# Substitutions in a nanobody designed against YoeB

The surface covered by the nanobody ran across the β-strands of the target, a putative mRNA interferase YoeB from Ferruginivarius sediminum, and took in the start of a helix and neighbouring loops. All structures and binding effects described here were computed estimates, and experiments would be needed to confirm them.

Target sequence: MRRVEFSSVARRQLARVAKKRPELLSAVFESVADLRLDPFGGLNKPEPLRGSYQGYWSIRLNKKDRLVYTVADDSILVYSVEGHYNDH

Starting nanobody sequence: QVQLQESGGGLVQAGGSLRLSCAASGNIFEDNPMGWYRQAPGKEREFVASIIGEHTTFYADSVKGRFTISRDNAKNTVYLQMNSLKPEDTAVYYCAVNLGPNPREEEAFQYWGQGTQVTVSS

Predicted structure:
């Protein structure tokens, strides 16, 4: 299983989410557990991103929030956990 | 503005080791990918390795197990430890930084060093 790393952006978001949005925090950790099992498929239906985010993937956490990540050799980097990306 | 300065290149016998360094100046965050590309004579520049933060690493297949990229965010410096060097590793090695998120696509990296020559003799 790959390690999960959080970007500095994601870590700041998680600190805020833990205080103000505990339901989103739960969704983040459930999604991360699923990604460790299958980072490219599974029930989360990850979508590959394009443009400046090429090489990254997105899964839906709720109507407004996405988990954005990339898969390295030995790890998954969670880039952001809050908000919605623009597909540029 | 970002400026990059490579060091550590040179001549080494096959089987030997070298350690490249790339010092960056300017506003670079740990989430910005930093990495190494190389260009051998008569060939296109190719990806070698990159790192996001201090732990998220990407390698070209041709260097996996032999090269290790590392990063010291406090010094704004990335390193490439090259072990078990082969003559086909001979190239100019370029340090690069992407101020966006892409860890691997050459076109995404906006800032480049001048390059350092690595020559591996048989």

Residues were numbered sequentially along each chain, without an antibody numbering scheme. In the starting model, Glu30 of CDR1 formed a salt bridge with target Arg11, and its neighbour Asp31 hydrogen-bonded to target Ser8 and Val9. CDR2 lay along the strands, and framework Lys64 paired with target Asp73. Pro101 of CDR3 sat among target Ser52, Tyr53, Tyr56 and Tyr79. Each variant was built on, and compared with, the best design up to that point, called the template.

## Phenylalanine 58 to asparagine, asparagine 102 to tyrosine

This variant showed greatly reduced predicted binding to the target. In the template, Phe58 of CDR2 rested against target Ala72, and Asn102 of CDR3 hydrogen-bonded to the backbone of target Gln54. The variant could not be placed reliably, so either the lost nonpolar ring or the bulkier residue at 102 may have been responsible.

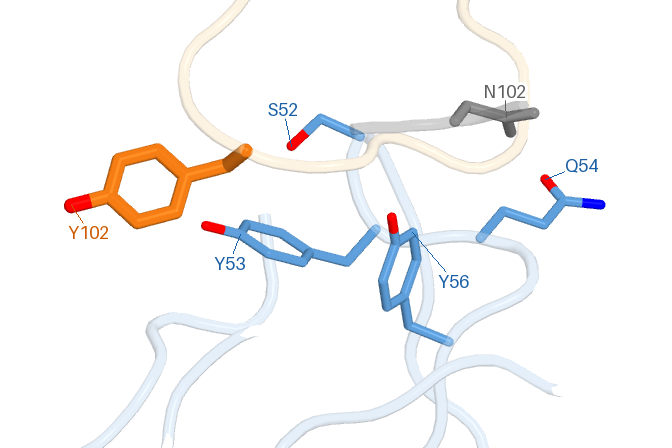
Asparagine 102 to tyrosine, overlaid on the template pose near target Ser52, Tyr53, Gln54 and Tyr56, with the old side chain gray, the new one orange and target residues blue. Here and below, any dashes link polar atoms that lie close in one sampled model; the text counts only contacts that most of the models share.

## Phenylalanine 58 to methionine

The predicted consequence of phenylalanine 58 to methionine was severely weakened binding, with no dependable model of the complex. Methionine is also hydrophobic, so nonpolar character alone seemed insufficient beside target Ala72. The flat, rigid ring probably supplied a fit that a flexible chain could not.

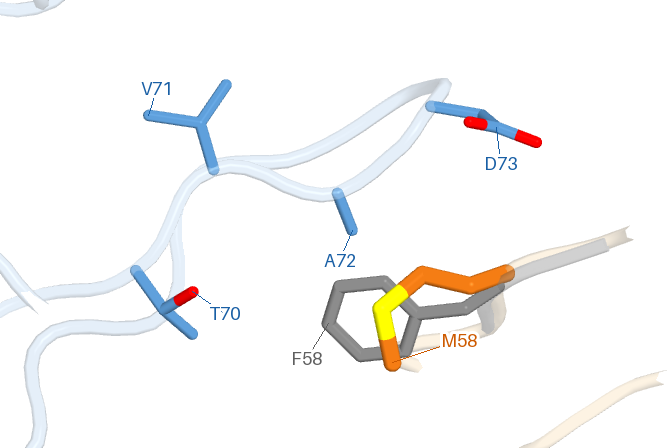
Phenylalanine 58 to methionine, overlaid on the template pose beside target Thr70, Val71, Ala72 and Asp73.

## Histidine 55 to serine

When the histidine 55 to serine variant was assessed, it was predicted to bind more strongly than the template. His55 of CDR2 had hydrogen-bonded through its backbone to target Arg3. Ser55 instead engaged target Glu5 through both backbone and hydroxyl, suggesting a better match to this part of the strand. This variant became the template.

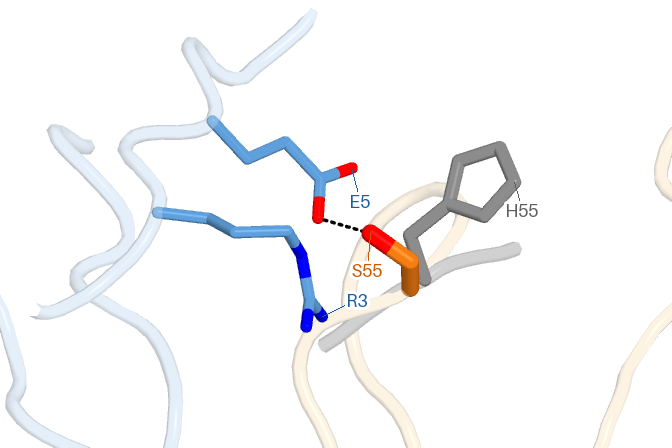
Histidine 55 to serine, with target Arg3 and Glu5.

## Serine 55 to phenylalanine, asparagine 98 to serine

This variant showed improved binding in the prediction. Phe55 gave up the hydroxyl bond but kept the backbone bond to target Glu5, and it lay against target Arg3, Val4, Glu5 and Ser75. Long charged side chains have nonpolar stems that can support a ring. Position 98 in CDR3 had no persistent target contact before or after, making Phe55 the likelier contributor, although the two were not separated. Both substitutions were carried forward.

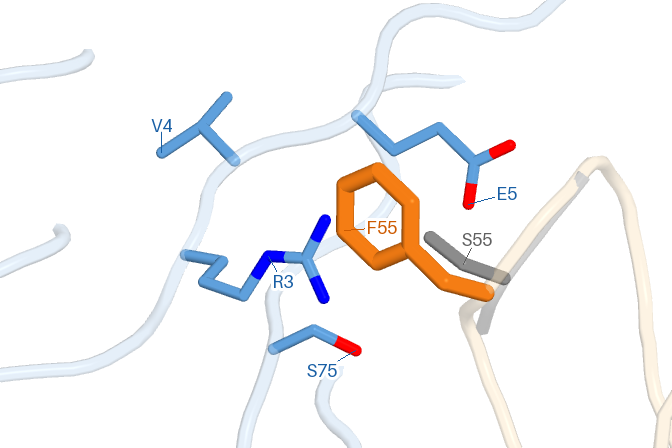
Serine 55 to phenylalanine, with target Arg3, Val4, Glu5 and Ser75.

## Threonine 56 to valine, phenylalanine 58 to leucine

The computed consequence of this pair was much weaker binding. In the current template, Thr56 of CDR2 hydrogen-bonded to target Glu5 and Ser75 and touched Leu77, while the Phe58 ring covered target Val71 and Ala72. Valine has threonine's shape without its hydroxyl, and leucine lacks the ring. No trustworthy pose emerged, and either loss could have mattered.

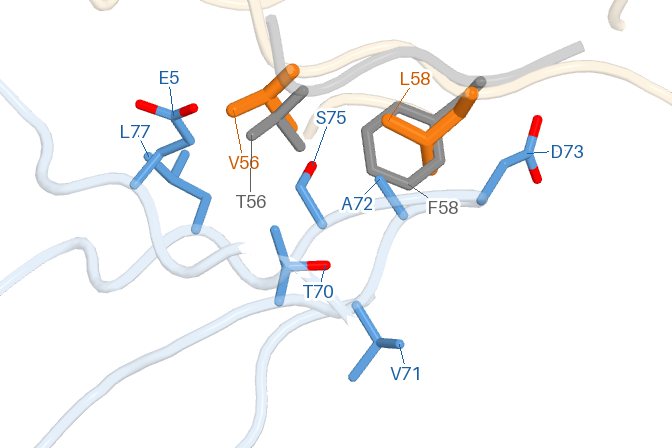
Threonine 56 to valine and phenylalanine 58 to leucine, near target Glu5, Val71, Ala72, Ser75 and Leu77.

## Glutamate 54 to valine, phenylalanine 58 to leucine

Once assessed, this variant was expected to bind far less strongly than the template. Val54 in CDR2 kept the backbone hydrogen bond that Glu54 had made to target Glu5. Leu58 still reached target Ala72 but no longer Val71. That smaller footprint fitted a need for the ring, though the removal of the charge at 54 could also have contributed.

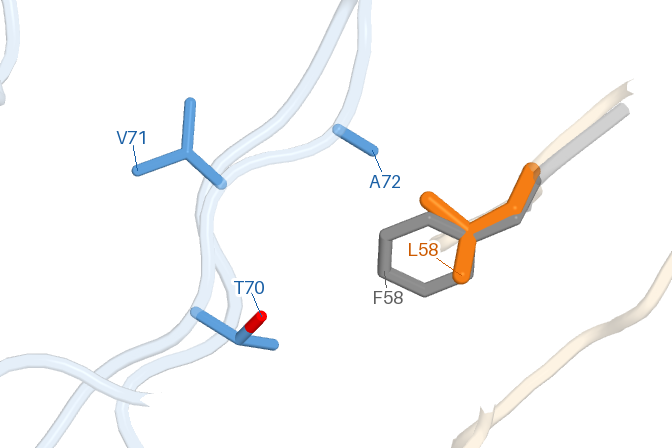
Phenylalanine 58 to leucine, with target Thr70, Val71 and Ala72.

## Phenylalanine 55 to histidine, threonine 56 to asparagine

This variant showed sharply reduced modelled binding. His55 lost the broad contact of the phenyl ring, and its backbone bonded to target Arg3 instead of Glu5. Asn56 retained target Ser75 and Leu77 but let go of Glu5. Binder Glu54 also lost its bond to Glu5, and binder Glu30 its contact with target Ser8, suggesting that CDR2 had slipped along the strand.

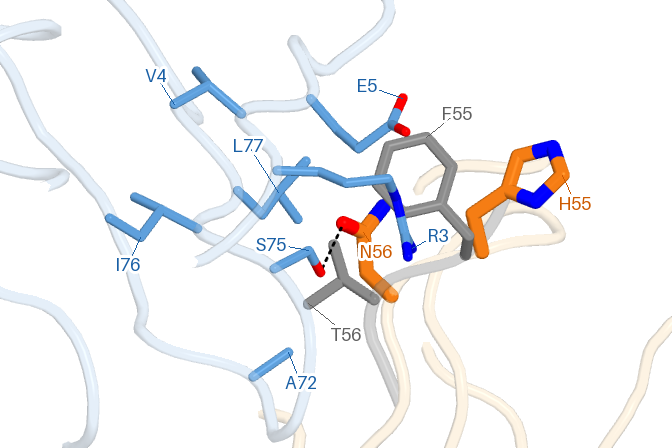
Phenylalanine 55 to histidine and threonine 56 to asparagine, with target Arg3, Glu5, Ser75 and Leu77.

## Glutamate 54 to lysine, threonine 56 to histidine

The expected consequence of these substitutions was greatly weakened binding. Both positions kept their backbone bonds to target Glu5. His56 spread over target Thr70, Val71, Ala72, Ser75, Ile76 and Leu77, hydrogen-bonding to Ser75 and the Leu77 backbone, but lacked threonine's side-chain bond to Glu5. The wider contact did not account for the result; that missing bond, crowding or the charge reversal at 54 might have.

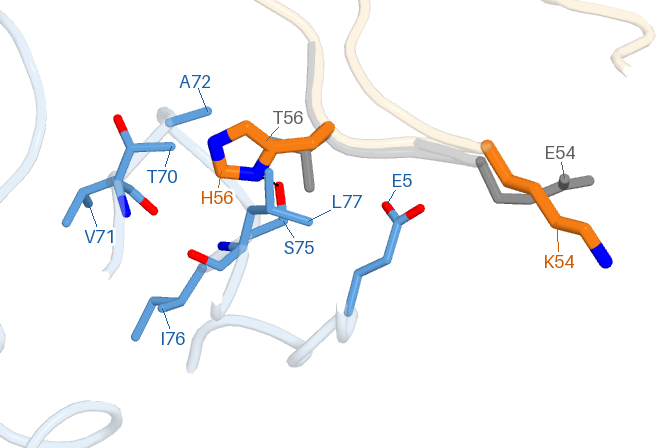
Glutamate 54 to lysine and threonine 56 to histidine, with target Glu5, Thr70 to Ala72 and Ser75 to Leu77.

## Isoleucine 52 to threonine, glycine 53 to serine

On assessment, this CDR2 variant was predicted to bind much less strongly than the template, and its position on the target was uncertain. Ile52 had made a hydrophobic contact with target Leu77, while Gly53 only grazed target Glu5 and Leu77. Threonine may have been too polar for that contact, or serine may have disturbed a backbone shape that relied on glycine.

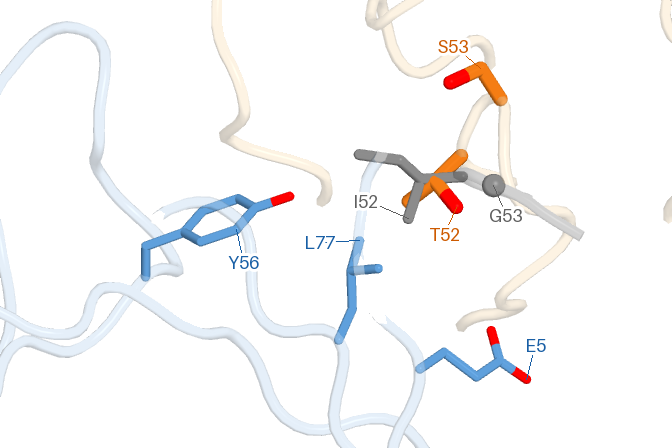
Isoleucine 52 to threonine and glycine 53 to serine, near target Glu5, Tyr56 and Leu77.

## Phenylalanine 55 to histidine, phenylalanine 58 to tyrosine

This variant showed a large drop in computed binding. His55 held on to target Glu5 but no longer covered Arg3, Val4 or Ser75. Tyr58 kept the ring contacts and added hydrogen bonds to target Thr70 and the Val71 backbone. These bonds may not have offset the loss at 55, or the hydroxyl may have carried its own cost in shedding water.

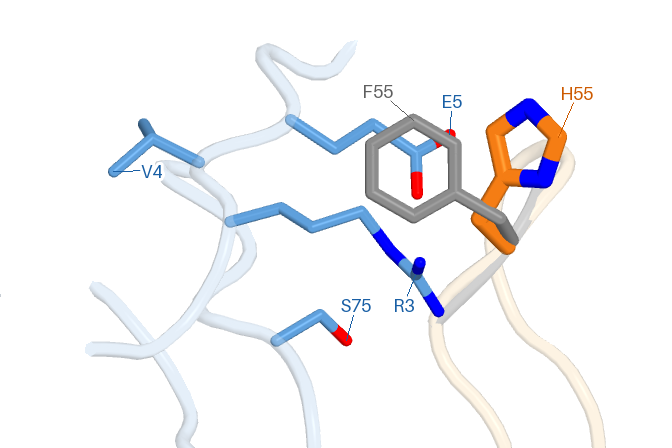
Phenylalanine 55 to histidine, with target Arg3, Val4, Glu5 and Ser75.

## Phenylalanine 55 to arginine, glutamate 106 to proline

The predicted consequence here was weakened binding. Arg55 formed a salt bridge with target Glu5, but its backbone bond moved to target Arg3, and binder Glu54 and Thr56 lost their bonds to Glu5. Binder Thr57 gained a backbone bond with target Asp73. Position 106 in CDR3 had no lasting target contact in either form. The salt bridge seemed a poor exchange for the ring and the original bonding pattern, although the proline could also have affected its loop.

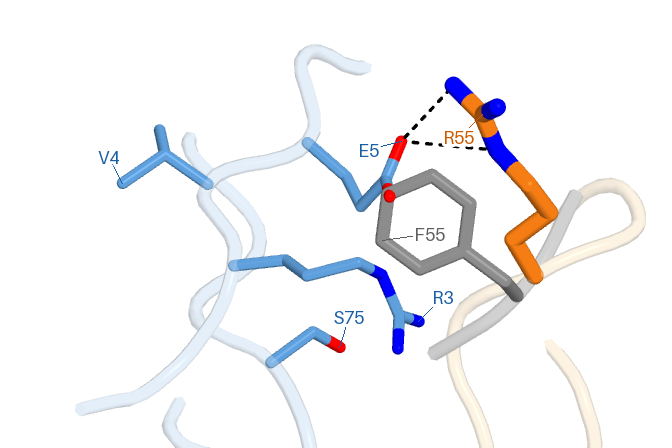
Phenylalanine 55 to arginine, with target Arg3, Val4, Glu5 and Ser75.

## Proline 103 to serine

When evaluated, the proline 103 to serine variant was predicted to bind far more weakly than the template, and it yielded no reliable pose. Pro103 of CDR3 had only brushed target Tyr56, so direct contact hardly explained the loss. A small, polar, flexible residue may have supported the loop poorly.

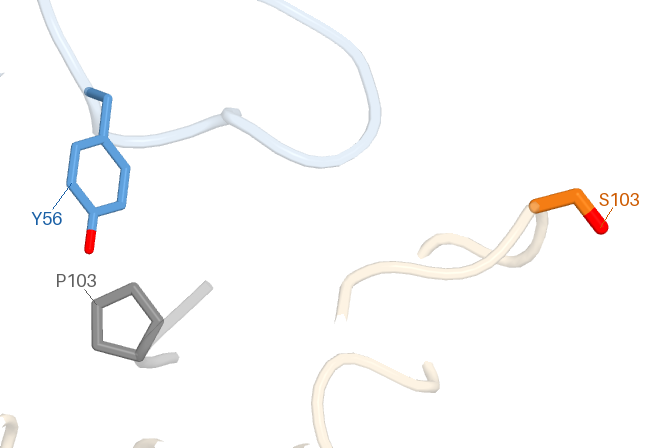
Proline 103 to serine, overlaid on the template pose beside target Tyr56.

## Proline 103 to valine, alanine 108 to phenylalanine

This variant showed improved predicted binding. Val103, like proline, only skimmed target Tyr56, so the position evidently tolerated another compact nonpolar residue. Ala108 of CDR3 had made no regular contact, whereas Phe108 lay against target Gly51 and Ser52, whose small size leaves room for a ring.

Elsewhere, binder Asn102 gained a backbone-to-backbone bond with target Ser52, binder Ile52 reached target Tyr79, and binder Phe58 reached target Thr70. The nanobody appeared to sit more snugly, though neither substitution was tested alone. Both entered the template.

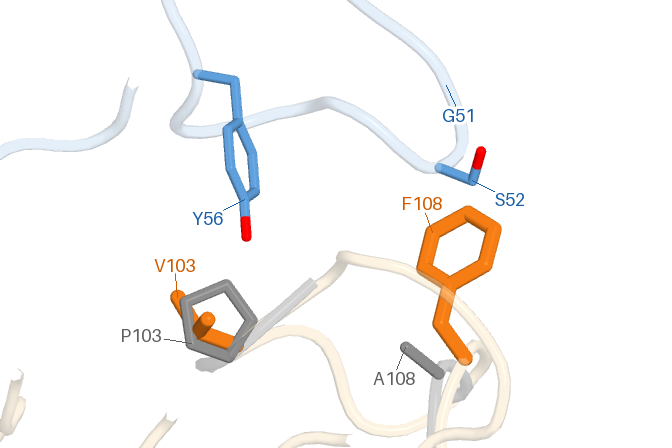
Proline 103 to valine and alanine 108 to phenylalanine, with target Gly51, Ser52 and Tyr56.

## Threonine 56 to valine, valine 103 to isoleucine

The modelled consequence of this pair was severely weakened binding. Ile103 made fuller contact with target Tyr56, but Val56 lost the hydrogen bonds to target Glu5 and Ser75, merely resting against Glu5 and Leu77. Binder Glu54 also released Glu5, Phe55 traded its ring contact with target Arg3 for a backbone bond, and Ile52 left target Tyr79. The missing hydroxyl was the more plausible cause.

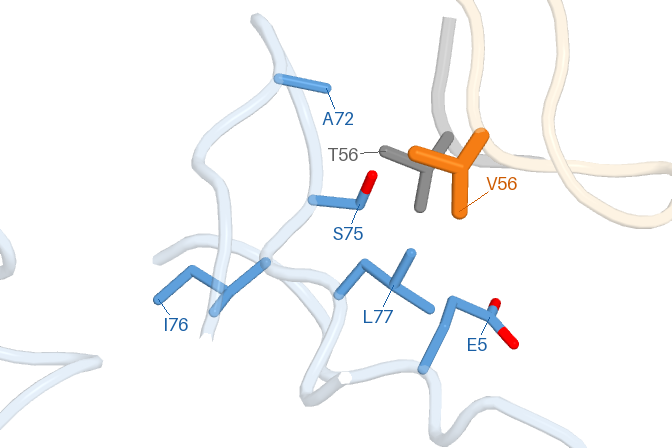
Threonine 56 to valine, with target Glu5, Ala72, Ser75, Ile76 and Leu77.

## Phenylalanine 108 to tyrosine

When assessed, the phenylalanine 108 to tyrosine variant was expected to bind about as strongly as the template. Tyr108 covered the same target Gly51 and Ser52, while binder Asn102 lost its bond to the backbone of target Gln54. The hydroxyl seemed tolerated but brought no clear benefit, and Phe108 was retained.

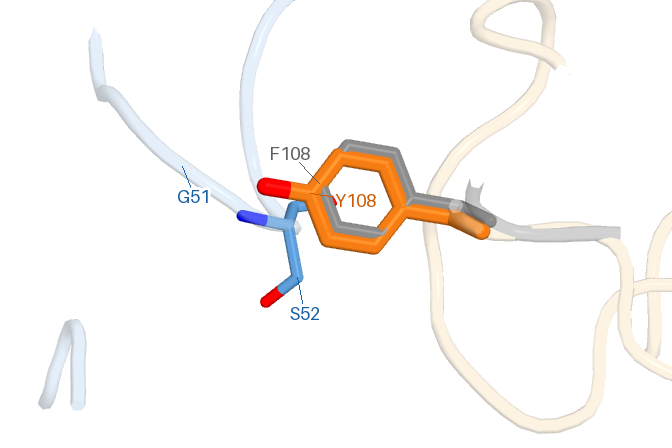
Phenylalanine 108 to tyrosine, with target Gly51 and Ser52.

## Phenylalanine 58 to asparagine, proline 101 to tryptophan

This variant showed greatly reduced computed binding and could not be positioned with confidence. Asparagine removed the ring that had covered target Thr70, Val71 and Ala72. Pro101 had nestled among the target's tyrosines, its backbone bonded to Tyr56, and tryptophan was probably too large for that space. Either change might have sufficed.

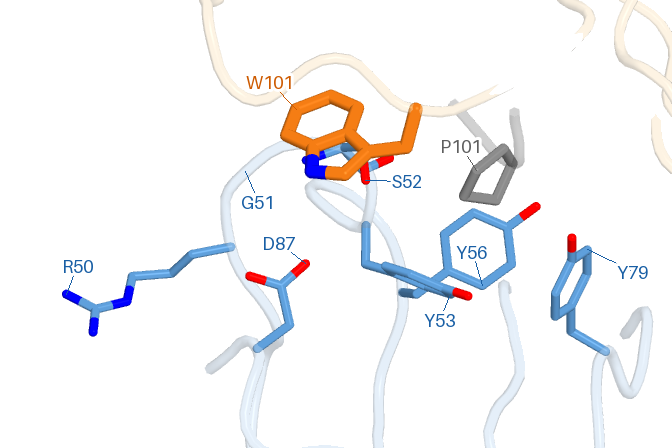
Proline 101 to tryptophan, overlaid on the template pose among target Ser52, Tyr53, Tyr56, Tyr79 and their neighbours.

## Aspartate 31 to serine, proline 101 to glutamate

The predicted consequence of these substitutions was much weaker binding, with no credible pose. Asp31 had touched target Ser7 and bonded to the backbone of Ser8 and Val9, at a helix start where exposed amide groups favor a negative charge. Serine removed that charge, while Glu101 brought one into a largely aromatic pocket. Their separate effects remained unresolved.

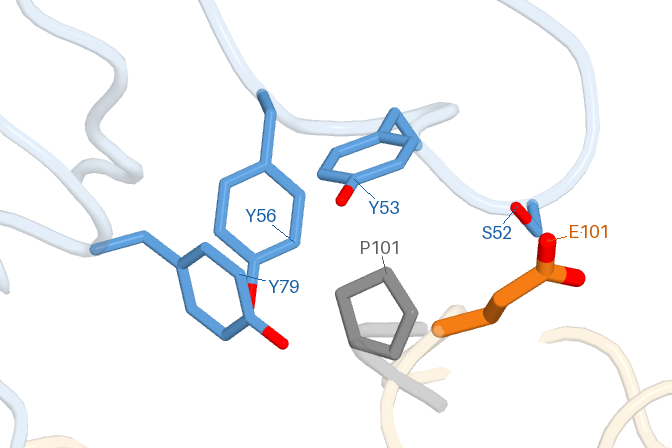
Proline 101 to glutamate, overlaid on the template pose among target Ser52, Tyr53, Tyr56 and Tyr79.

## Phenylalanine 55 to histidine, phenylalanine 108 to leucine

On assessment, this variant was predicted to bind less strongly than the template. His55 retained target Arg3 and Glu5, adding a hydrogen bond to Arg3, but lost Val4 and Ser75. Leu108 scarcely reached target Gly51 and Ser52. Binder Pro101 lost its contact with target Ser52, Asn102 its backbone-to-backbone bond there, and Ile52 its contact with target Tyr79. Both replacements seemed to cover less surface than phenylalanine.

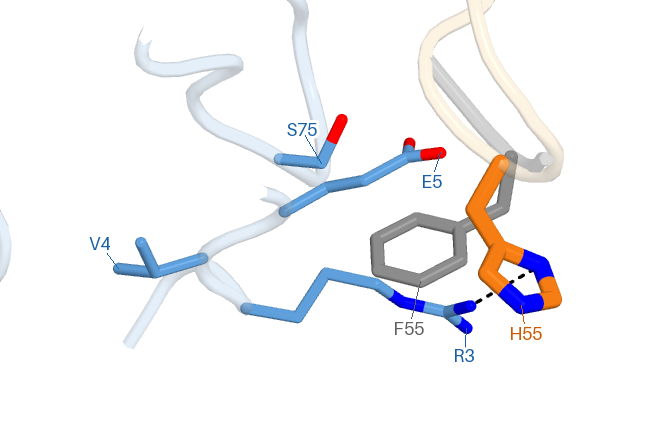
Phenylalanine 55 to histidine, with target Arg3, Val4, Glu5 and Ser75.

## Phenylalanine 55 to tryptophan, threonine 56 to isoleucine

This variant showed a steep fall in predicted binding. Despite its larger ring, Trp55 made only a backbone bond to target Arg3. Ile56 touched target Glu5 and Leu77 without hydrogen bonding. Binder Glu54, Ile52 and Phe58 lost their contacts with target Glu5, Tyr79 and Val71, respectively. Added bulk and the missing hydroxyl may both have unseated CDR2.

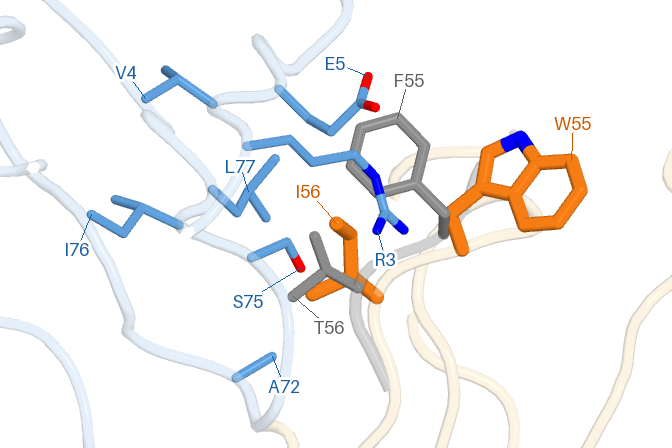
Phenylalanine 55 to tryptophan and threonine 56 to isoleucine, with target Arg3, Val4, Glu5, Ser75 and Leu77.

## The resulting design

The best design combined histidine 55 to phenylalanine, asparagine 98 to serine, proline 103 to valine and alanine 108 to phenylalanine. It was predicted to bind far more strongly than the starting nanobody, with a confidently modelled interface.

Final nanobody sequence: QVQLQESGGGLVQAGGSLRLSCAASGNIFEDNPMGWYRQAPGKEREFVASIIGEFTTFYADSVKGRFTISRDNAKNTVYLQMNSLKPEDTAVYYCAVSLGPNVREEEFFQYWGQGTQVTVSS

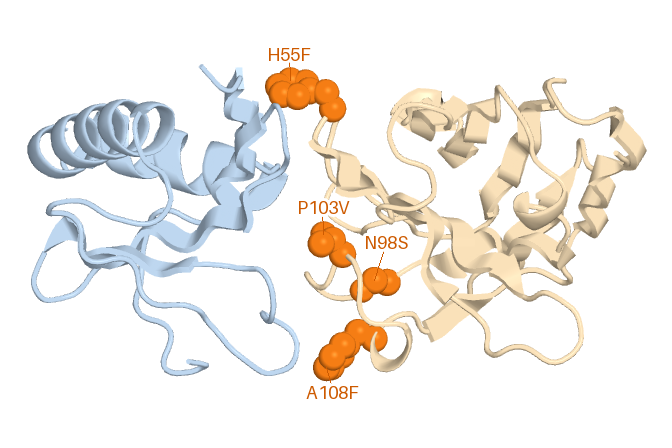
The final complex, with the target pale blue, the nanobody pale orange and side chains that differ from the start as orange spheres.

## What the target asked of a binder

Along the target's strands, the predictions favored CDR2 backbone bonds from positions 54 to 56 to target Glu5, with Thr56 supplying a hydroxyl for target Glu5 and Ser75. They favored phenylalanine on either side, at 55 over target Arg3 to Glu5 and at 58 over target Thr70 to Ala72, together with hydrophobic Ile52 against target Leu77 and Tyr79.

In CDR3, the favored designs held compact Pro101 among the target's tyrosines, polar Asn102 against the target backbone, valine at 103, and phenylalanine or tyrosine at 108 over target Gly51 and Ser52. Acidic Glu30 and Asp31 met the target helix, and Lys64 paired with target Asp73, although none of these three was varied alone.

The predictions argued most directly against methionine at 58 and serine at 103. Paired substitutions also cautioned against other replacements at 58, any replacement of Thr56, histidine, arginine or tryptophan at 55, and bulk or charge at 101. Extra hydrogen bonds or a new salt bridge did not improve predicted binding in variants that also gave up ring contacts or the bonding pattern around target Glu5.